# Tuning a minibinder against a MerR-type protein

The target is an HTH merR-type domain-containing protein from Eubacteriales, possibly one domain of a longer chain. The site in question is largely helical and draws on the beginning, middle and end of the sequence.

Target sequence: MITVAATKDFDTAIILTKDYLKQLQQERNHAEEAIEIVKTILAGNESENTQCLKRKEVSEILEISMDALRNWEMNGLLTVKRKDNGYRVYTDGDIQRLKIIRSLRCANYSLEAILRLLQQLSKNPDTDIRVALNTPKQTDDIISVCDRLIVSLLSAERNANTLLQMLKEMQIKFL

Starting binder, 77 residues: TEEERRRMRERMREIFRRWERKMRGVSPEAREMFEKLMKQAKDLFSFPESGDDDDFGFLRERLFEILDLILDFFAKL

Co-folded model of the target and the binder:
């Protein structure tokens, strides 16, 4: 009754559901890491800038596309330094900032909204004059955004696990 | 934006219409299982997406791919 083609589609759906679940868990881990980074920055315990990474290395390590990195830089979310030979170098502080941006994008914030949120990490009030004119008094903080994202991801993880179990039950019942 | 959300709702309605059409030919037992799966899938669609550009849209596309495969399996029962 069940064809080889139907069995293959079913096995593929299980594999893709497992992969989707892993991706949700990864994004939750990213959001938890972003919260810890923000706490560290606000406590004044900054890491040393010992790394000098190229854009491709950053893209691979953070799993952020080269196009996304370029787009974020062009929109002012990150200012990347250059070596004497013109190469872009990303420091430890740049990596921490990118990890925060990544989770805020996952939470569906626009680049402009992210730029405003990132001002909460600034210690230099002279850079805030344009932002102060445009910032609503009731702006969310970064930790609260990440906390809400984590709650949503946990709900999605539970639903993905339920879907996976239902697929396994169907496999037993119909195969 | 509102226009992007409208496009998303239309896309979801089209997917669900296609599902209903395919389910007309299956047994009542298979239909009950599909309805349970569809409820769980609707809960997954409520997951907040990253923006409408391509940064994190792959999560939404992966979910649509999974749902299409499940539907094709049921249509072959």

All structures and binding changes here are computational predictions, and none is an experimental observation. Each round mutates the template, meaning the best binder so far, and is compared with it.

## Round 1

Problem: Is the predicted effect of p.Gln40Leu/p.Asp55Met on affinity positive, negative, or null?

Solution: Positive. The starting binder has no reliable placement on the target. Now Leu40, in the binder's second helix, rests against target Asn159, Thr162 and Leu163, while Met55, in its third, meets target Arg105 and Cys106. Trading polar groups for hydrophobic ones plausibly supplies anchors. This variant becomes the template.

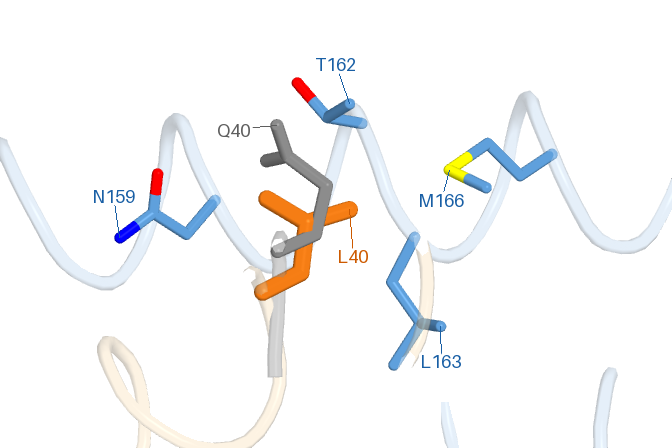
Close-up of p.Gln40Leu near target Asn159, Thr162, Leu163 and Met166, with the old side chain gray, the new one orange and target residues blue. Throughout, dashed lines are the polar contacts of just the one model drawn; the text counts only contacts that most of the models share.

## Round 2

Problem: Relative to the template, is p.Leu40Ala/p.Phe56Tyr/p.Arg62Ala/p.Leu69Ile predicted to bind more tightly or more loosely?

Solution: Far more loosely, and the model can no longer dock it with confidence. Besides Leu40, the mutations disturb Phe56 on target Cys106, Arg62 on target Leu16 and Tyr20, and Leu69 on target Asp9, Thr12 and Ala13. Changing so much contact surface together may be too much. The template stays.

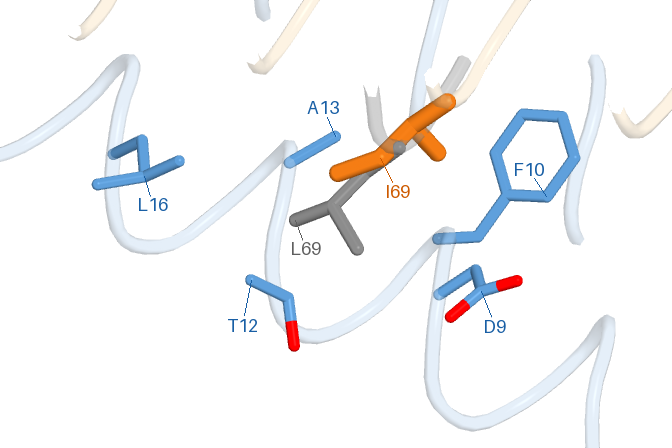
Close-up of p.Leu69Ile near target Asp9, Thr12 and Ala13.

## Round 3

Problem: Does p.Leu40Val/p.Asp52Asn/p.Leu59Gln/p.Phe73Leu lose predicted affinity?

Solution: No, it is roughly preserved. Val40 trades target Asn159 for Met166, and Gln59 adds a hydrogen bond to target Gln23. Leu73 keeps target Phe10 and reaches Asp9, but gives up Phe73's other partners. Gains and losses may cancel, and the template is unchanged.

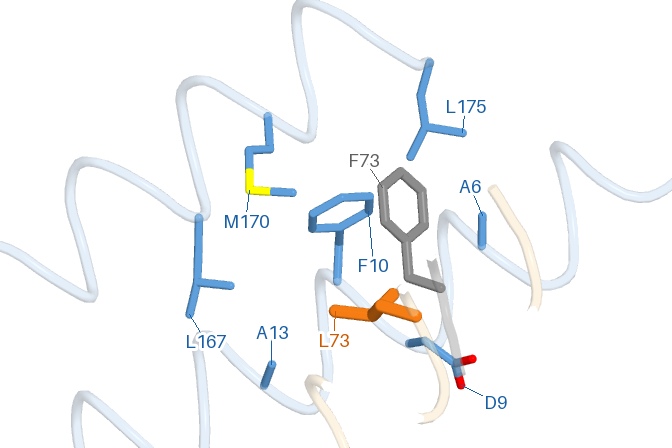
Close-up of p.Phe73Leu near target Ala6, Asp9 and Phe10.

## Round 4

Problem: Is p.Met38Arg/p.Phe58His/p.Arg62Thr/p.Phe73Ile likely to strengthen binding?

Solution: Yes, the predicted gain is large. Along the third helix, His58 hydrogen-bonds to target Gln23, where phenylalanine could only pack. Thr62 keeps target Leu16 and Tyr20, and Ile73 settles on target Asp9 and Phe10. Position 38 stays off the interface, while binder Asp52 gains a salt bridge to target Arg105. Better polar pairing may help, though it hardly explains so large a change. The mutations carry forward.

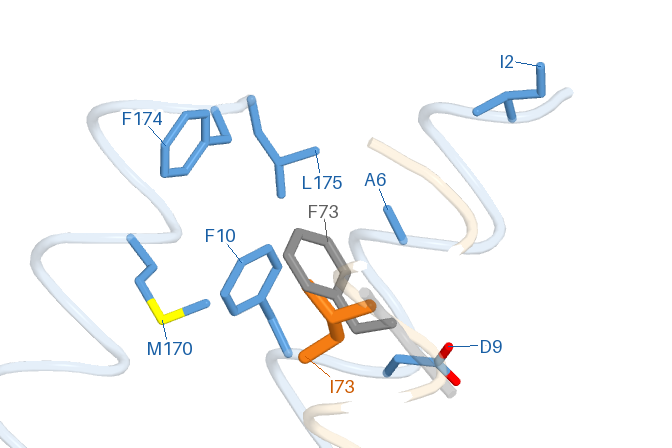
Close-up of p.Phe73Ile near target Ala6, Asp9 and Phe10.

## Round 5

Problem: Is the modelled effect of p.Ala30Glu/p.Met33Gly/p.Asp43Lys/p.Thr62Asn on affinity positive, negative, or null?

Solution: Strongly negative, with no dependable docking left. In the template, Met33 lies on target Met170 and Thr62 on target Leu16 and Tyr20, whereas positions 30 and 43 contribute little contact. Lost packing is a possible cause, but no single mutation can be blamed. The template stands.

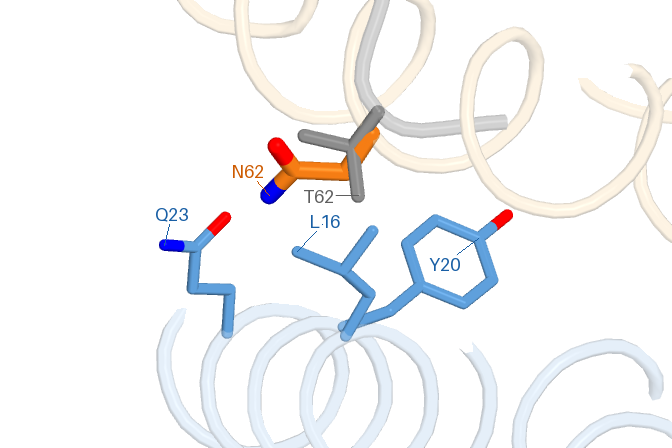
Close-up of p.Thr62Asn near target Leu16, Tyr20 and Gln23.

## Round 6

Problem: Is p.Asp43Glu/p.Leu44Met/p.Gly51His a tighter or a looser binder in the model?

Solution: Tighter. Glu43 packs against target Asn159, which aspartate only grazed. Met44 retains target Asn159 and Ala160 and adds Tyr20 and Leu163, so longer, flexible side chains seem to fill this space better. Loop residue His51 makes only glancing contact, and binder Asp54 forms a salt bridge to target Arg105. This is the new template.

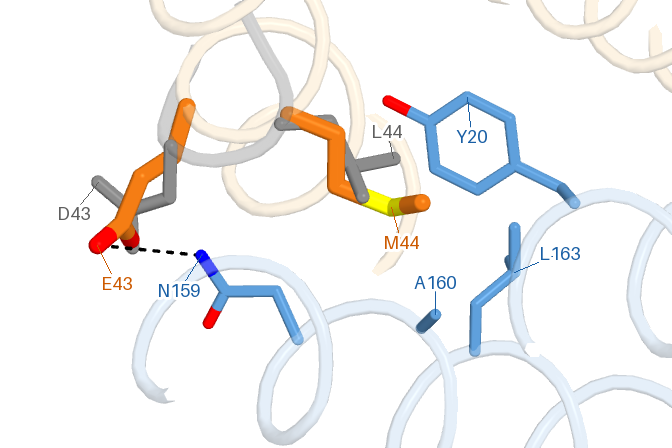
Close-up of p.Leu44Met and p.Asp43Glu near target Tyr20, Asn159, Ala160 and Leu163.

## Round 7

Problem: Does p.Ala30Lys/p.Asp52Asn/p.Glu65Arg/p.Leu69Thr lose computed affinity?

Solution: No, it gains. Asn52 exchanges a salt bridge with target Arg105 for hydrogen bonds to that residue's backbone and to target Asn108. Lys30, Arg65 and Thr69 keep their predecessors' partners, and binder Thr62 now hydrogen-bonds to target Gln23. The loop may be better seated, although Asn52 also appeared in neutral round 3. All the mutations are kept.

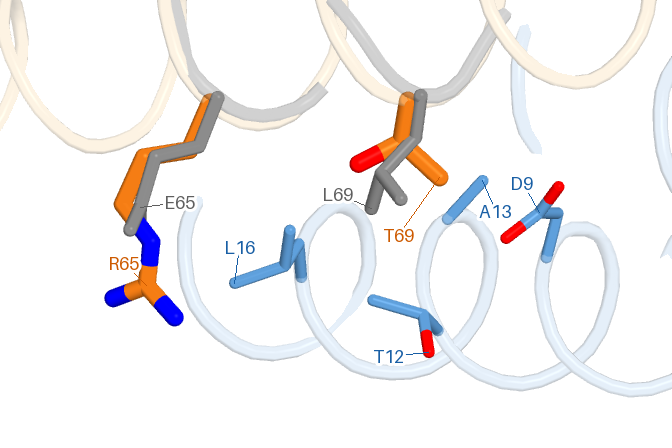
Close-up of p.Leu69Thr and p.Glu65Arg near target Asp9, Thr12, Ala13 and Leu16.

## Round 8

Problem: Is p.Lys30Glu/p.Asp54Ser/p.Phe56His/p.Ile73Ala likely to strengthen binding?

Solution: No, it probably weakens it. Ser54 cannot maintain the salt bridge to target Arg105, and His56 loses the phenyl ring's hold on target Glu27 and Cys106. Glu30 and Ala73 keep the same neighbors, which suggests trouble at the start of the third helix. The template remains.

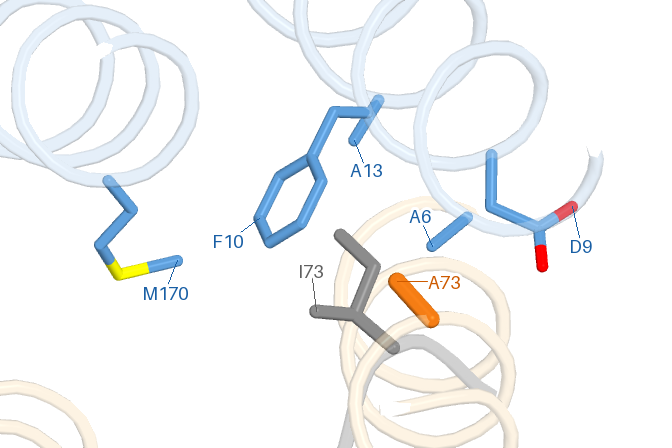
Close-up of p.Ile73Ala near target Asp9 and Phe10.

## Round 9

Problem: Is the predicted effect of p.Leu40Arg/p.His51Asn/p.Asn52Asp/p.Lys76Ser on affinity positive, negative, or null?

Solution: Negative. Arg40 adds a hydrogen bond to target Asn159 but brings charge beside target Leu163 and Met166. Asn51 takes over the loop hydrogen bonds that position 52 surrenders. Ser76 loses lysine's salt bridge to target Asp9. Either change in charge at 40 or 76 could be costly, and the variant is dropped.

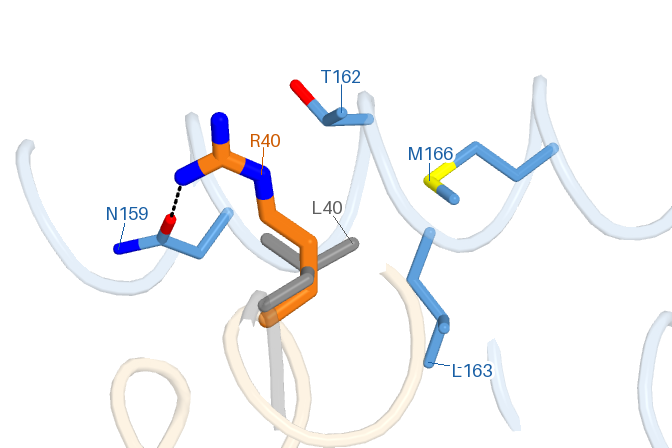
Close-up of p.Leu40Arg near target Asn159, Thr162, Leu163 and Met166.

## Round 10

Problem: Is p.Glu43Ser/p.Asn52Phe/p.Phe56Leu/p.Ile73Val expected to bind more tightly or more loosely than the template?

Solution: More loosely. Phe52 has no polar side chain to offer target Arg105 and disengages. Leu56 keeps target Cys106 but falls short of Glu27. Ser43 and Val73 change little, so the loop and its flank are the likelier cause. The template holds.

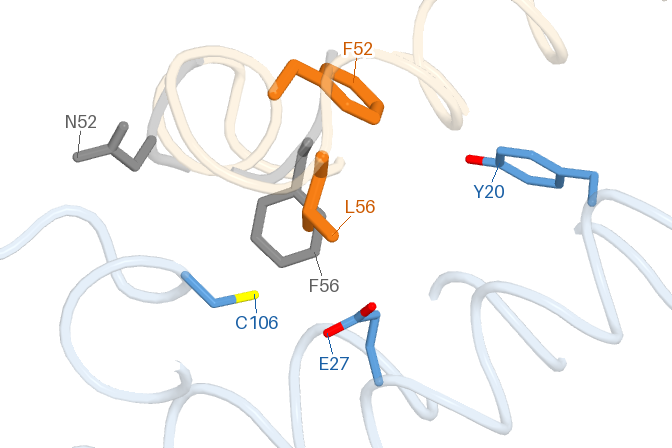
Close-up of p.Asn52Phe and p.Phe56Leu near target Tyr20, Glu27 and Cys106, with the old binder overlaid on the new pose.

## Round 11

Problem: Does p.Leu40Thr/p.Phe47His lose predicted affinity?

Solution: Yes. Thr40 keeps leucine's partners. His47, late in the second helix, gains a hydrogen bond to target Ser152 but lets go of target Leu24 and Ala156. That bond apparently does not repay the lost hydrophobic surface. Neither mutation is kept.

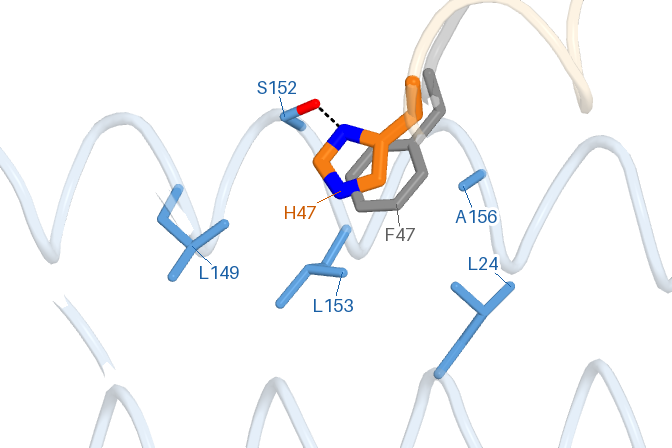
Close-up of p.Phe47His near target Leu24, Ser152, Leu153 and Ala156.

## Round 12

Problem: Is p.Leu40Ile/p.Glu43Gln/p.Phe56Asn/p.Leu59Ile likely to strengthen binding?

Solution: No, weaker binding is predicted. Ile40 and Gln43 preserve their contacts, but Asn56 leaves target Glu27 and only brushes Cys106, and Ile59 loses target Leu24. Thinner packing in this region may be responsible. The template stays.

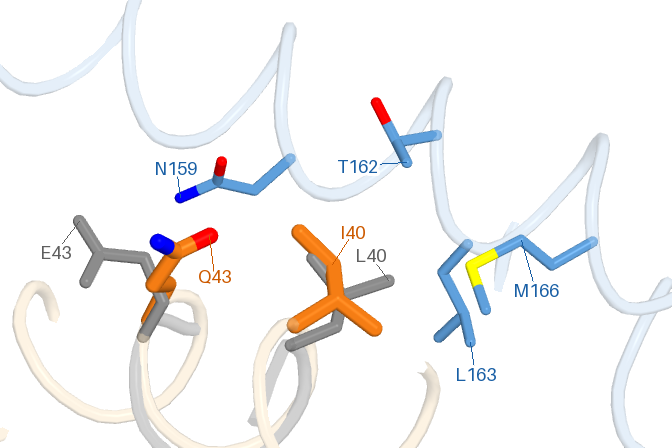
Close-up of p.Leu40Ile and p.Glu43Gln near target Asn159, Thr162 and Leu163.

## Round 13

Problem: Is the computed effect of p.Lys36Arg/p.Pro48Phe/p.Gly57Lys/p.Asp72Arg on affinity positive, negative, or null?

Solution: Positive. Asp72 sits uncomfortably near the like charge of target Asp9, and Arg72 turns that encounter into a salt bridge. Arg36 pairs with target Glu169 and lies along Met166. Phe48 packs against target Tyr20, which proline scarcely reached, while Lys57 makes no lasting contact. Charge matching and added packing probably both contribute. This becomes the template.

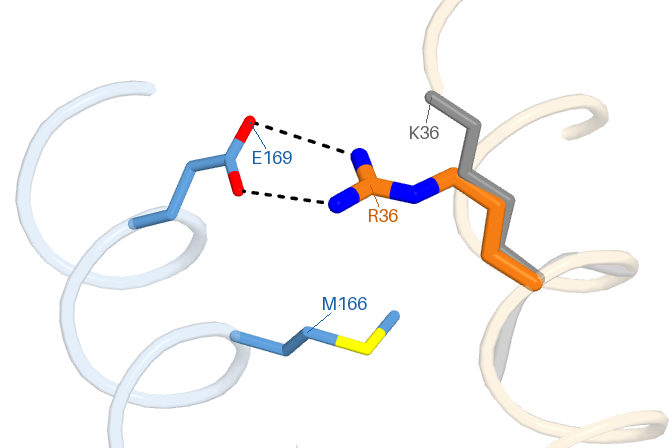
Close-up of p.Lys36Arg near target Met166 and Glu169.

## Round 14

Problem: Is p.Leu37Phe/p.Leu40Arg/p.Met55Asp/p.Ile73Lys a tighter or a looser binder in the model?

Solution: Looser. Phe37 reaches more of the target, including Leu163 and Leu167, and Arg40, Asp55 and Lys73 each add a hydrogen bond. However, they put charges where hydrophobic side chains were packed, which may carry a desolvation cost. Binder Arg72 also loses its bridge to target Asp9. The variant is set aside.

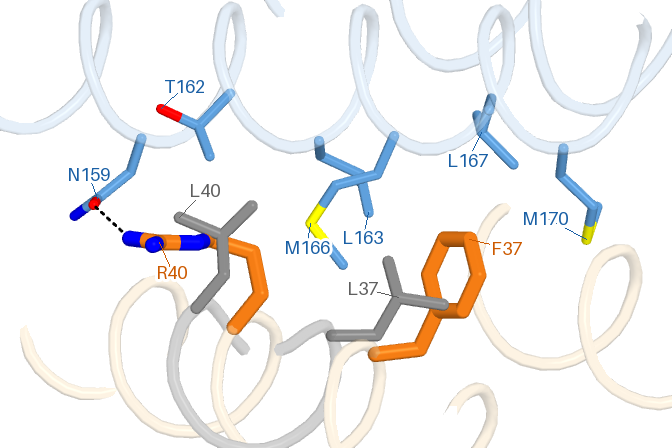
Close-up of p.Leu40Arg and p.Leu37Phe near target Asn159, Leu163, Met166 and Met170.

## Round 15

Problem: Does p.Ile15Ala/p.Met33Gly/p.Ile70Val lose modelled affinity?

Solution: No, it is about the same. Position 15, in the first helix, is off the interface. Gly33 abandons target Glu169 and Met170, and Val70 withdraws to the edge of target Leu167. These contacts appear dispensable here, so Gly33 alone may not explain round 5. The template is retained.

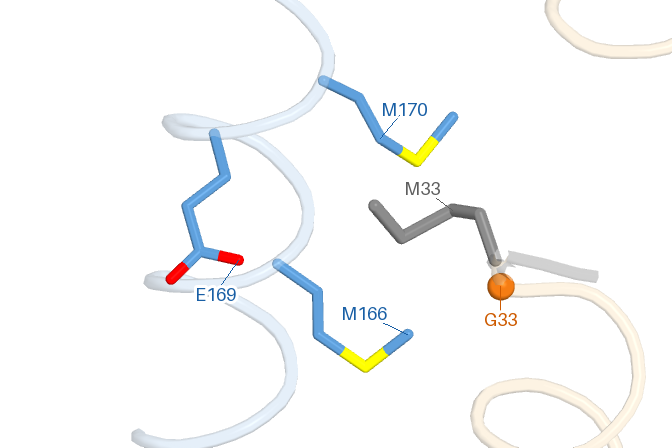
Close-up of p.Met33Gly near target Met166, Glu169 and Met170.

## Round 16

Problem: Is p.Lys30Phe/p.Glu43Lys/p.Met44Thr likely to strengthen binding?

Solution: No, it probably weakens it. Phe30 still meets target Phe174, and Lys43 still skims target Asn159. The shorter Thr44 keeps target Tyr20 but loses Asn159 and Leu163, perhaps leaving a gap. Salt bridges to target Glu169 and Lys173 also disappear. Nothing carries forward.

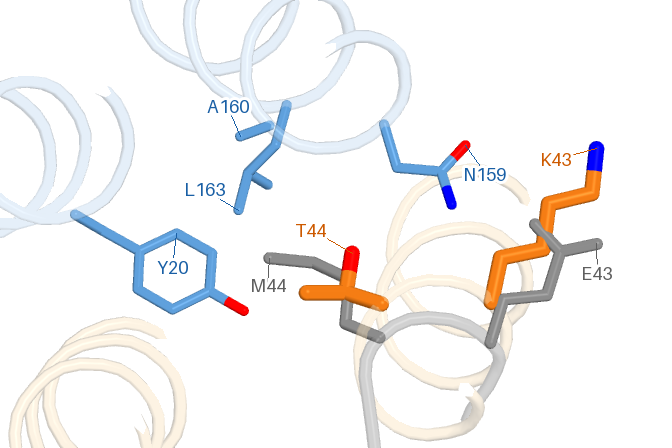
Close-up of p.Met44Thr and p.Glu43Lys near target Tyr20, Asn159 and Leu163.

## Round 17

Problem: Is the predicted effect of p.Lys22Ala/p.Val26Leu/p.Ser50Gly on affinity positive, negative, or null?

Solution: Essentially null. Positions 22 and 26 do not engage the target, and loop position 50 only grazes target Asn108 before and after. Little interface is at stake, and the template stays.

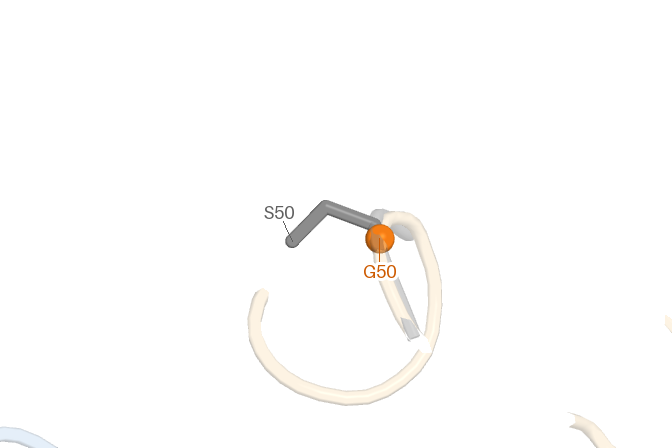
Close-up of p.Ser50Gly, with no target residue near enough to draw.

## Round 18

Problem: Is p.Glu29Leu/p.Glu43Asp/p.Leu63Glu/p.Ile73Lys expected to bind more tightly or more loosely than the template?

Solution: More loosely. Leu29 forfeits the salt bridge to target Lys173, while Asp43 changes little. Glu63 hydrogen-bonds to target Tyr20, and Lys73 bridges to target Asp9, but both place charges against aromatic rings, in the latter case target Phe10. That may cost more than the new bonds return. The variant is not adopted.

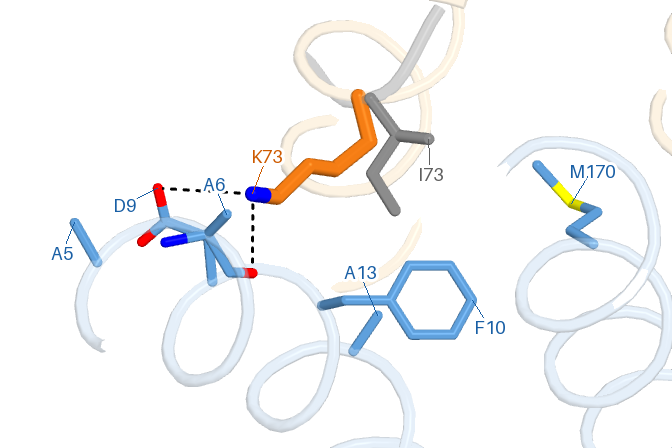
Close-up of p.Ile73Lys near target Ala6, Asp9 and Phe10.

## What the target wants

The best design is the round 13 template, which combines the mutations of rounds 1, 4, 6, 7 and 13. It has a confidently modelled interface and is predicted to bind far better than the start.

Final binder: TEEERRRMRERMREIFRRWERKMRGVSPEKREMFERLRKLAKEMFSFFESHNDDMFKHLRETLFRILDTILRIFAKL

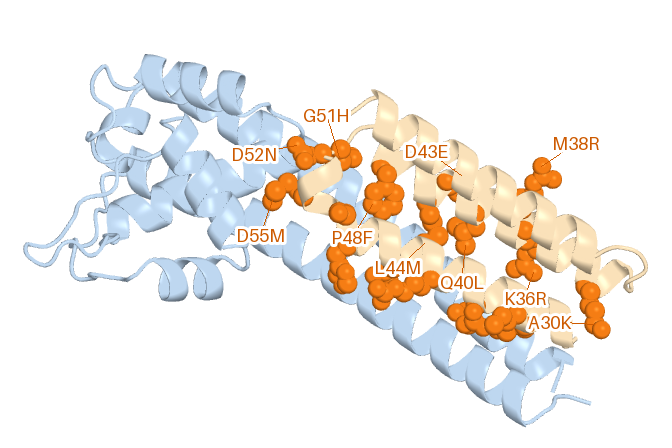
The final complex, with the target pale blue, the binder pale orange and side chains that differ from the start as orange spheres.

Since no mutation is tested alone, preferences at single positions are inferences. The predictions favor a hydrophobic core presented by the binder's second and third helices. Leu40 and Met44 cover target Asn159 and Leu163, and Phe47 covers target Leu153 and Ala156. Phe48, Leu59, Leu63 and Ile66 gather around target Tyr20, Met55 and Phe56 meet target Cys106, and Ile73 rests on target Phe10.

Around that core, the predictions favor matched polar groups: Arg72 and Lys76 for target Asp9, Arg36 for target Glu169, Glu29 for target Lys173, Thr62 for target Gln23, and a small polar residue such as Asn52 beside target Arg105.

They disfavor charges at binder positions 40, 55, 63 and 73, even when these add hydrogen bonds, as well as a short side chain at 44 or a polar one at 47. Every variant that replaces Phe56 also fares worse. Binder positions 15, 22, 26 and 50 appear to leave more freedom.